Biochemist: The target is a response regulator from unclassified Halobacteriales, possibly just one domain of it: MASTDQTRVLLADDQAEIRLMLEAKFRQEGYEITAVEDGRECLDVLTDENTELPDLVILDVMMPRVDGFRALREIRETHELSIPVVMLTSRDQEEDTVRALDAGVTEYVTKPFSPRELIARLDRHL

The starting binder is a nanobody, numbered sequentially along its chain: QVQLVESGGGLVQAGGSLRLSCAASGRTSSIDLIGWFRQAPGKERDIVAAILIDIDGTYYADSVKGRFTISRDNAKNTVYLQMNSLKPEDTAVYYCNAVWIDDETGLISRSWGQGTQVTVSS

The predicted pose of the binder on its target:
Amino acid sequence: MASTDQTRVLLADDQAEIRLMLEAKFRQEGYEITAVEDGRECLDVLTDENTELPDLVILDVMMPRVDGFRALREIRETHELSIPVVMLTSRDQEEDTVRALDAGVTEYVTKPFSPRELIARLDRHL
Amino acid sequence: QVQLVESGGGLVQAGGSLRLSCAASGRTSSIDLIGWFRQAPGKERDIVAAILIDIDGTYYADSVKGRFTISRDNAKNTVYLQMNSLKPEDTAVYYCNAVWIDDETGLISRSWGQGTQVTVSS
């Protein structure tokens, strides 16, 4: 795909049907999106010298192996990246909100969510 | 508000073929994605193939590319998974999945079928 002024988004979510659907919706809205299935792959993309950094990261909280909180902490602390990070979370845990704020999340979006609303929230950080 | 019923599973020898069907009912005109997943004993449920309805796009997991084909019947609300050159490692419960965006709330919704067993003997 040719380089443009498209906003680049990195999505990490372990639910393949959600990844595929969001990829399609984001592309319809003009975003350049890369979707990965866990926090390890997310970190691999962010640290790969051969890829351009995304303008924004969307990070699911609940993922196997490397979860969203660990990924966020590595993004902010280990790799010292200031890229906006939006986390997708369940609504049932206040502790998750505090952890995300302490770790430097940009915005916190609860599930279930609207793809249109998510895109609108992302635009505020770009 | 979308219901899915899988059928077509069974026992087959390695190298054989099966065709799975997923019949969708309810508010099927709003479906954005229909896919097939599988879960082997002791493993997580993994995507196999999917159709993205709006763009008529298809997705296949690397492990099934060239052997499996996902398709849909224009006259029916039915999605098929044609499985050729079956291997013992394809043994699993196969699930149909649908994803849609609710017209009123805009929220992502999804539905799963109850699954159909595929067993591939060596």

Structural biologist: Every structure and outcome here reflects how a prediction model sees the interface, and none is a laboratory measurement.

Biochemist: Take G106D+R110Q, in CDR3. The binder's Gly106 backbone hydrogen-bonds to target Ser114, while its Arg110 hydrogen-bonds to target Gln15 and forms a salt bridge with Glu17. Is this mutant predicted to bind worse?

Structural biologist: No, better, so it becomes the baseline. Asp106 keeps the backbone bond and adds packing and another hydrogen bond to Ser114, plus a salt bridge with target Arg116. Gln110 gives up Gln15 but hydrogen-bonds to Glu17. The aspartate's new partners plausibly explain the gain, though the mutations aren't separated.

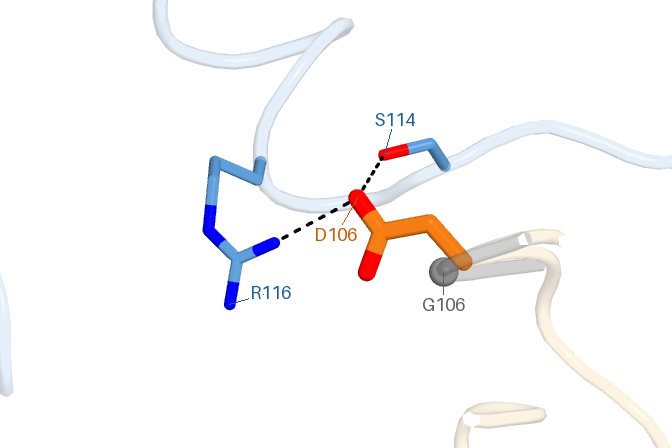
G106D beside target Ser114 and Arg116, with the old side chain gray, the new one orange and target residues blue. Each close-up shows one of several predicted models, with close polar atoms joined by dashes; only those that persist from model to model count as bonds in the text.

Biochemist: In D32E+D56G+W100Y+S109R, the binder's Asp32, in CDR1, packs against target Met21 and pairs with Lys25. Its Trp100 grazes Met21, while Asp56 and Ser109 have no steady partners. Would you expect this to help engagement?

Structural biologist: Yes, it should help, and all four mutations carry forward. Glu32 keeps the salt bridge and also packs against Lys25, perhaps through its extra length. Gly56 and Tyr100 make no steady contact, and Arg109 only brushes target Pro112. CDR2 rearranges its contacts: Leu52 moves from target Leu20 to Ala24, Ile55 gains Ala24 and Gln28, and Asp54 loses Lys25. No single mutation can claim the credit.

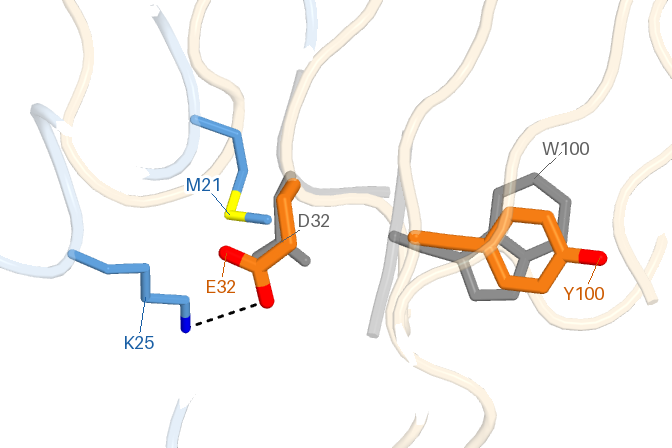
D32E and W100Y with target Met21 and Lys25.

Biochemist: Consider L33Y+Y59K+D106W+I108V. The binder's Leu33 and Tyr59 rest on target Leu20, and Asp106 holds Ser114 and Arg116. Its Ile108 contacts target Ile18, Met21, Phe113 and Pro115, with a backbone hydrogen bond to Phe113. Is this likely to harm binding?

Structural biologist: Yes, likely very harmful. No reliable pose emerges, so there are no new contacts to interpret. Losing the acid at 106 or putting a charge beside greasy Leu20 could each contribute.

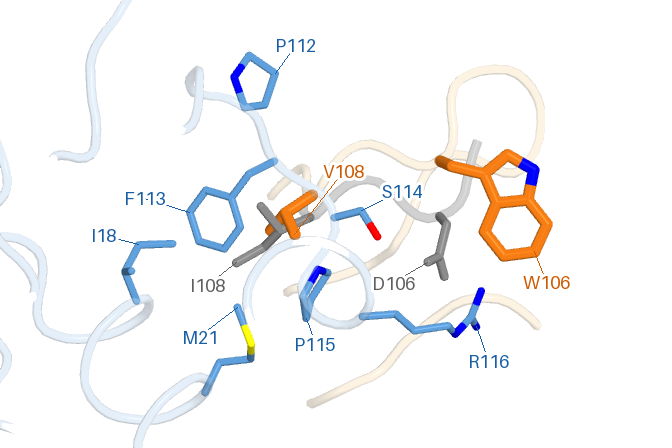
I108V and D106W with target Ile18, Met21 and the stretch from Pro112 to Arg116.

Biochemist: Does L52V+V99R+D106H+L107H disrupt the modelled association? The binder's Leu52 touches target Ala24, Val99 lies against Glu17 and Met21, Asp106 grips Ser114 and Arg116, and Leu107 covers Pro112, Phe113 and Ser114.

Structural biologist: Yes, predicted association is badly disrupted. Val52 reaches Leu20 as well as Ala24, and Arg99 gains a salt bridge with Glu17. But His106 loses the aspartate's bonds, His107 retains only Phe113, and Ile108 loses its backbone bond. I infer that the new ion pair cannot compensate for loosening CDR3 from the target's loop.

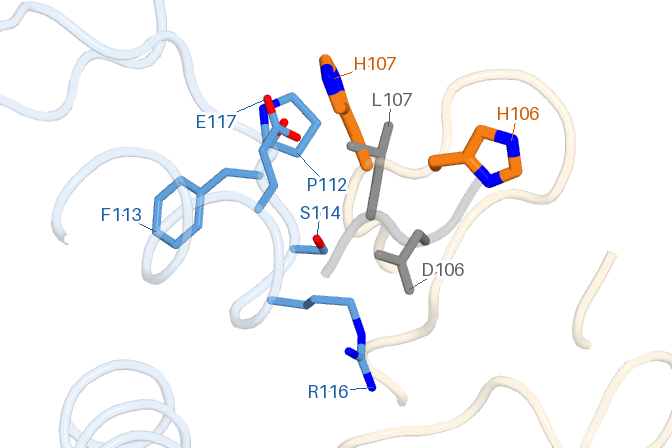
D106H and L107H with target Pro112, Phe113, Ser114, Arg116 and Glu117.

Biochemist: The binder's Asp54, in CDR2, has no steady target contact in the baseline. True or false: D54E would cost some predicted binding.

Structural biologist: False; binding is expected to be retained. Glu54 finds no steady partner either, so lengthening this acid seems to offer nothing. We keep Asp54.

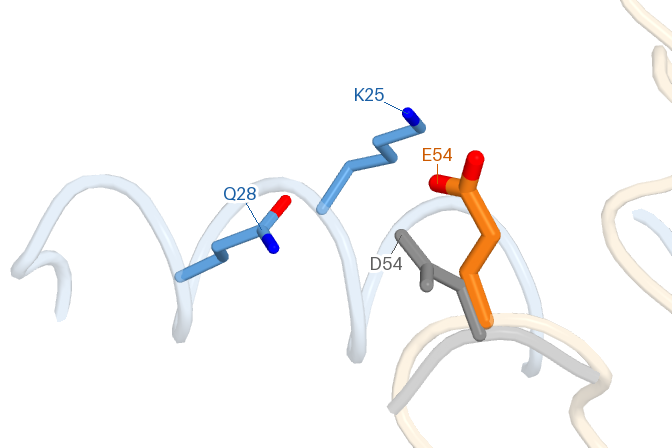
D54E with target Lys25 and Gln28.

Biochemist: Imagine a mutant differing from the baseline only by Y59W+N97D. The binder's Tyr59 leans on target Leu20, and its Asn97 scarcely reaches Glu17. How would the computed affinity compare?

Structural biologist: Roughly unchanged, and neither mutation is kept. Trp59 still covers Leu20, as another aromatic might. Asp97 puts a negative charge near Glu17, and Ile55 loses its packing, yet no clear penalty appears. The contacts don't explain that tolerance.

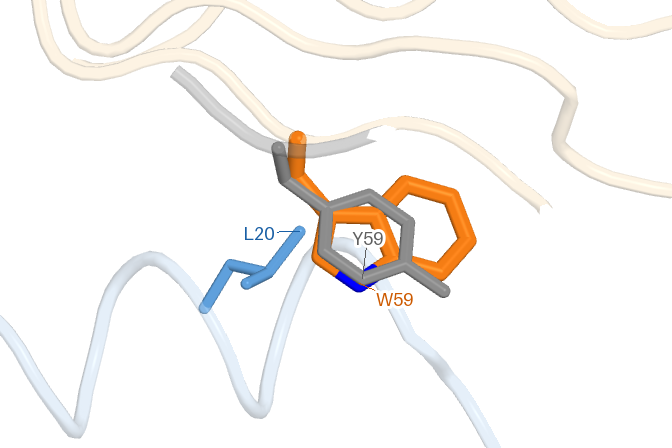
Y59W with target Leu20.

Biochemist: Now I108V alone. The binder's Ile108 sits among target Ile18, Met21, Phe113 and Pro115, its backbone bonded to Phe113. Is the mutant predicted to bind worse?

Structural biologist: No, about equally, and the baseline stands. The shorter valine loses Ile18 but preserves the other packing and the backbone bond, which apparently suffice. So this mutation by itself doesn't account for the earlier collapse of L33Y+Y59K+D106W+I108V.

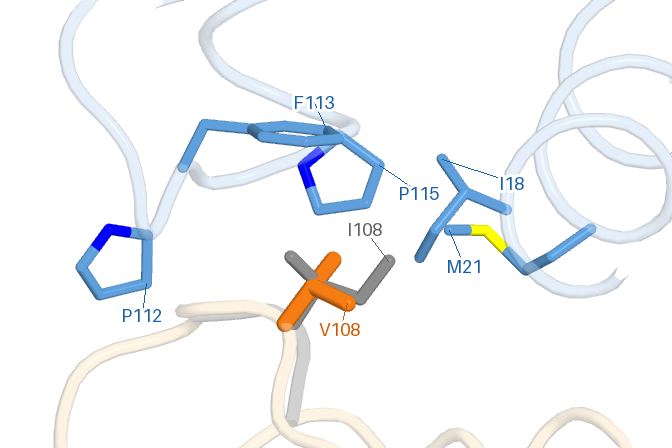
I108V with target Ile18, Met21, Pro112, Phe113 and Pro115.

Biochemist: Would you expect E32Q+I55L+Y59L+D106H to help engagement? The binder's Glu32 contacts target Met21 and pairs with Lys25, Ile55 meets Ala24 and Gln28, Tyr59 covers Leu20, and Asp106 holds Ser114 and Arg116.

Structural biologist: No, it should hinder engagement. Gln32 trades the salt bridge for a hydrogen bond, and both new leucines only skim the target. His106 keeps just the backbone bond to Ser114. Weaker charge pairing and thinner packing may add up, though I can't apportion the loss.

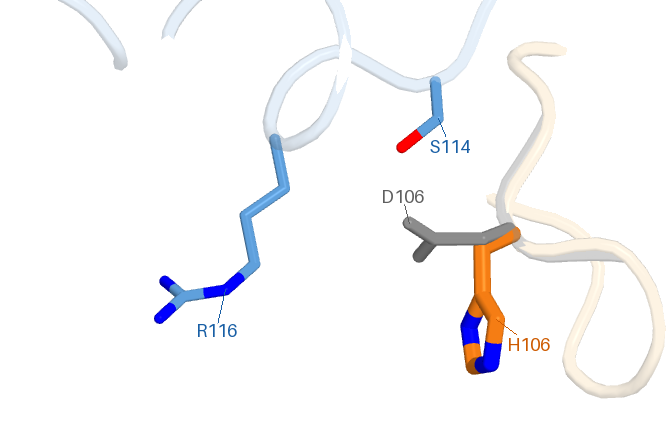
D106H with target Ser114 and Arg116.

Biochemist: The binder's Ile55, in CDR2, rests against Ala24 and Gln28 on a target helix. Is I55F likely to harm binding?

Structural biologist: No, likely neutral, so Ile55 stays. Phe55 keeps Gln28 and loses Ala24. This looks like an edge of the interface, where a larger ring buys little.

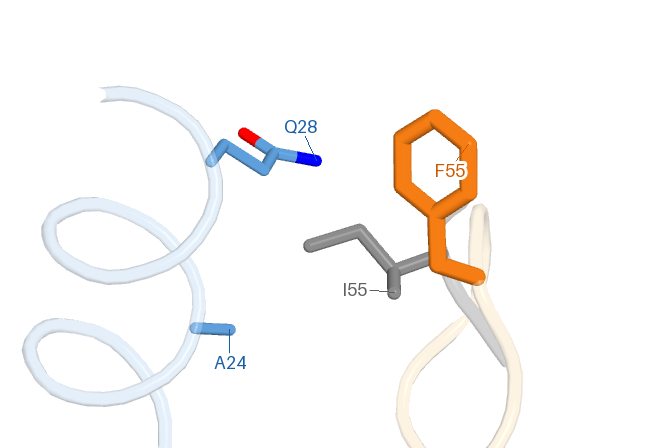
I55F with target Ala24 and Gln28.

Biochemist: Take E32A+L33A+D106G+Q110D. The binder's Glu32 and Asp106 pair with target Lys25 and Arg116, Leu33 touches Leu20, and Gln110 hydrogen-bonds to Glu17. Does this disrupt the modelled association?

Structural biologist: Yes, the predicted disruption is severe. Both salt bridges vanish, Ala33 hardly reaches Leu20, and Gly106 merely brushes the target loop. Asp110 faces Glu17 with the same charge, and Tyr59 also leaves Leu20. Lost packing, lost ion pairs and repulsion probably compound one another.

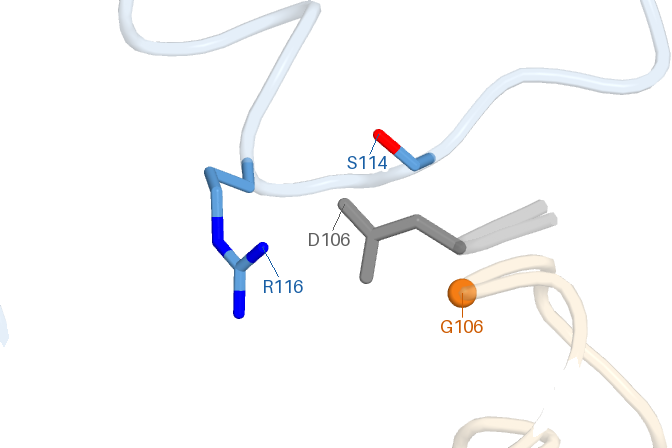
D106G with target Ser114 and Arg116.

Biochemist: The binder's Leu33, in CDR1, lies against target Leu20. True or false: L33K alone would cost some predicted binding.

Structural biologist: True, a great deal is expected to be lost. Lys33 contacts target Glu17 instead of Leu20, without forming a salt bridge, and Gln110 loses its hydrogen bond to Glu17. This isolates position 33 as sensitive. It probably needs a nonpolar side chain that fits against Leu20, which also agrees with the poor showing of the mutants containing alanine or tyrosine there.

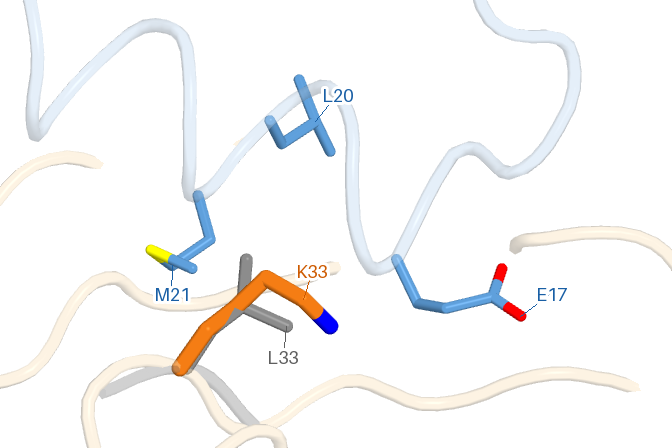
L33K with target Glu17, Leu20 and Met21.

Biochemist: Imagine changing the baseline only by I108Y. The binder's Ile108 contacts target Ile18, Met21, Phe113 and Pro115, and bonds to the Phe113 backbone. How would the computed affinity compare?

Structural biologist: Higher, and this becomes the baseline. Tyr108 keeps Ile18, Met21, Phe113 and the backbone bond, while exchanging Pro115 for Pro112. Aromatic rings pack well against proline and methionine, so I infer that tyrosine fills this hydrophobic patch between helix and loop better than isoleucine or valine.

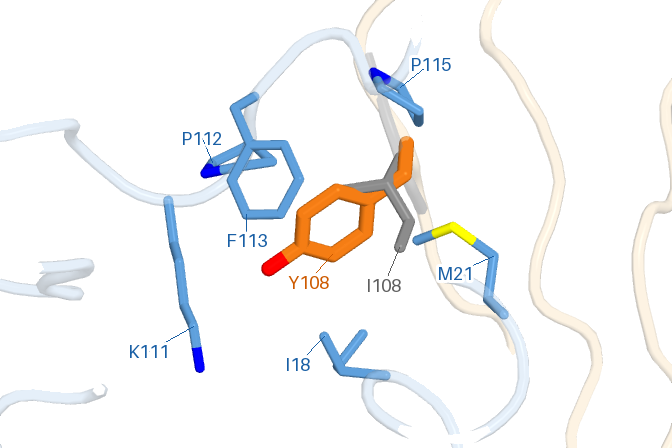
I108Y with target Ile18, Met21, Lys111, Pro112, Phe113 and Pro115.

Biochemist: In E32Y+A50W+L107Q+Q110H, the binder's Glu32 pairs with target Lys25, Ala50 grazes Leu20, Leu107 spans Pro112 to Ser114, and Gln110 hydrogen-bonds to Glu17. Is the mutant predicted to bind worse?

Structural biologist: Yes, far worse, despite new contacts. Tyr32 packs along the target helix and hydrogen-bonds to Gln28, Trp50 reaches Leu20, Gln107 bonds to the Pro112 backbone, and His110 retains Glu17. However, the Lys25 salt bridge goes, Gln107 misses Ser114, and Tyr59 leaves Leu20. Crowding by tryptophan or polarity at 107 might be responsible, but the contacts don't settle it.

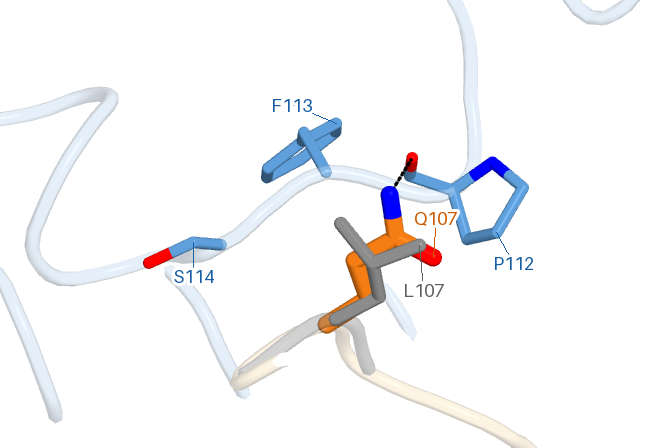
L107Q with target Pro112, Phe113 and Ser114.

Biochemist: The binder's Tyr59 covers target Leu20, and its Leu107 lies along Pro112, Phe113 and Ser114. Would you expect Y59Q+L107T to help engagement?

Structural biologist: No, it should hinder engagement. Gln59 still touches Leu20, and Thr107 keeps Pro112 and Phe113 but loses Ser114. Both offer less hydrophobic surface to largely nonpolar partners, so either could be the cause.

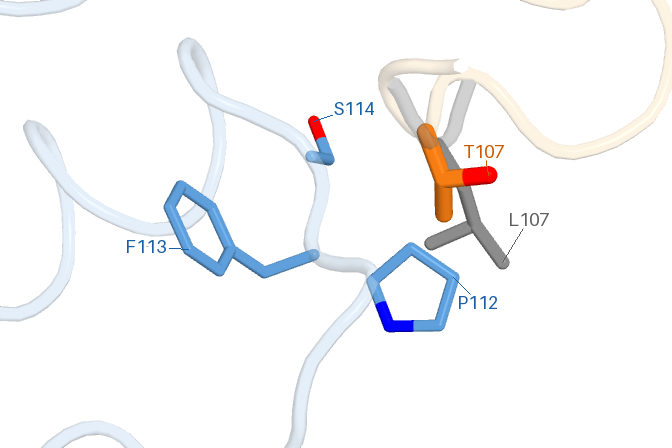
L107T with target Pro112, Phe113 and Ser114.

Biochemist: Is I55N+Y59F likely to harm binding? The binder's Ile55 meets target Ala24 and Gln28, and its Tyr59 rests on Leu20.

Structural biologist: No, likely neutral, and the baseline is unchanged. Asn55 makes no steady contact, which again suggests that position contributes little. Phe59 maintains the packing against Leu20, so the ring seems to matter more than the hydroxyl.

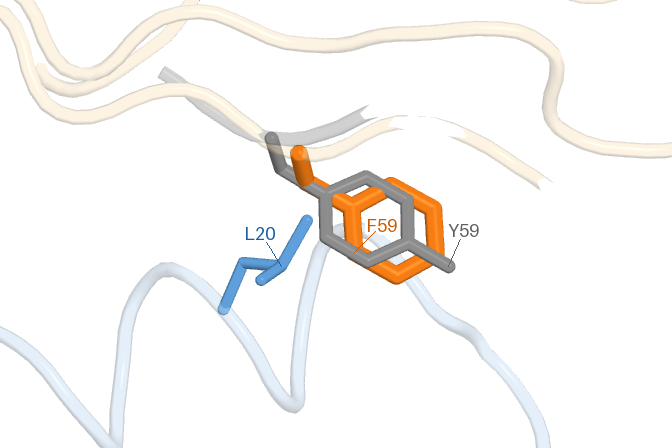
Y59F with target Leu20.

Biochemist: The binder's Leu52, in CDR2, touches target Ala24. Does L52I disrupt the modelled association?

Structural biologist: No, predicted association is unaffected, and we keep leucine. Ile52 only skims Ala24, and Ile55 loses that contact too. Packing on this small side chain appears to be worth little.

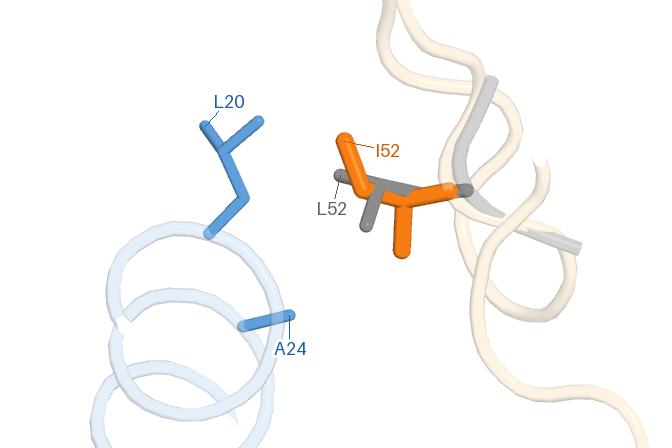
L52I with target Leu20 and Ala24.

Biochemist: The binder's Glu32 forms a salt bridge with target Lys25, while its Asp54 has no steady partner. True or false: E32Q+D54E would cost some predicted binding.

Structural biologist: False; binding is expected to hold, though neither mutation is adopted. Gln32 hydrogen-bonds to Lys25, and Glu54 brushes Lys25 and Gln28. Since D54E alone is neutral, a hydrogen bond can probably stand in for this salt bridge. That points to the other mutations in the earlier E32Q+I55L+Y59L+D106H loss.

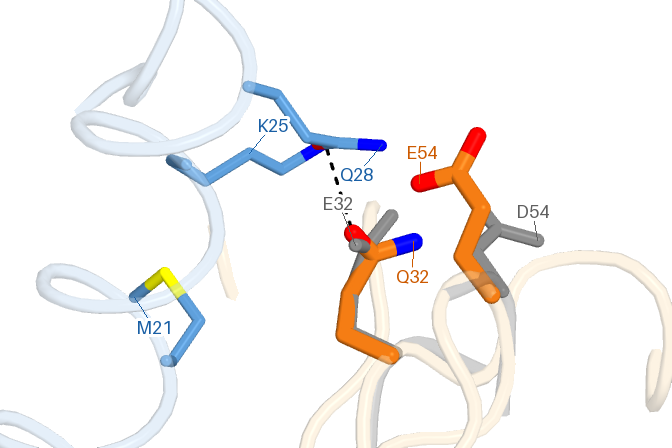
E32Q and D54E with target Met21, Lys25 and Gln28.

Biochemist: Which design comes out best overall?

Structural biologist: The baseline carrying D32E+D56G+W100Y+G106D+I108Y+S109R+R110Q. It is predicted to bind far better than the start, with a confidently modelled interface.

Its sequence is: QVQLVESGGGLVQAGGSLRLSCAASGRTSSIELIGWFRQAPGKERDIVAAILIDIGGTYYADSVKGRFTISRDNAKNTVYLQMNSLKPEDTAVYYCNAVYIDDETDLYRQSWGQGTQVTVSS

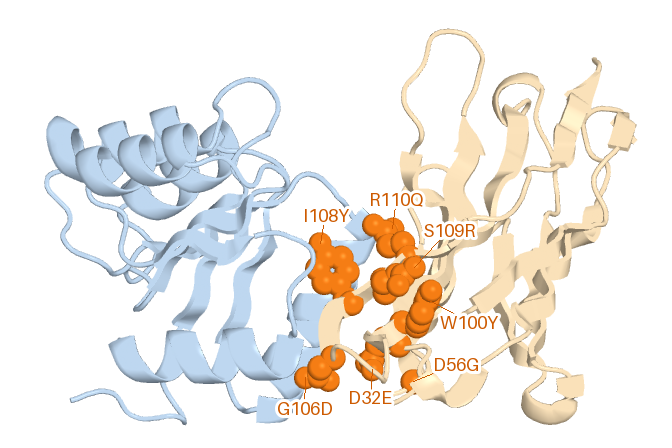
The whole final complex, with the target pale blue, the binder pale orange and side chains that differ from the start as orange spheres.

Biochemist: What does this target want from a binder?

Structural biologist: The predictions favor a CDR3 lying along the target's Pro112 to Arg116 stretch. Binder position 108 does best with tyrosine among the residues tried, reaching Ile18 and Met21 while its backbone bonds to Phe113. Leucine at 107 and aspartate at 106, which engages Ser114 and Arg116, also look favored, although they are only ever changed alongside other positions.

On the target helix, the predictions favor covering Leu20 with leucine at binder position 33 and an aromatic ring at 59. Target Lys25 accepts glutamate or glutamine at 32, and Glu17 suits a hydrogen-bond donor such as glutamine at 110. Binder positions 52, 54 and 55 tolerate the modest changes tried.

Above all, they argue against lysine at 33. More tentatively, avoid polar replacements at 107, removing the acid at 106, and placing an acid at 110 opposite Glu17.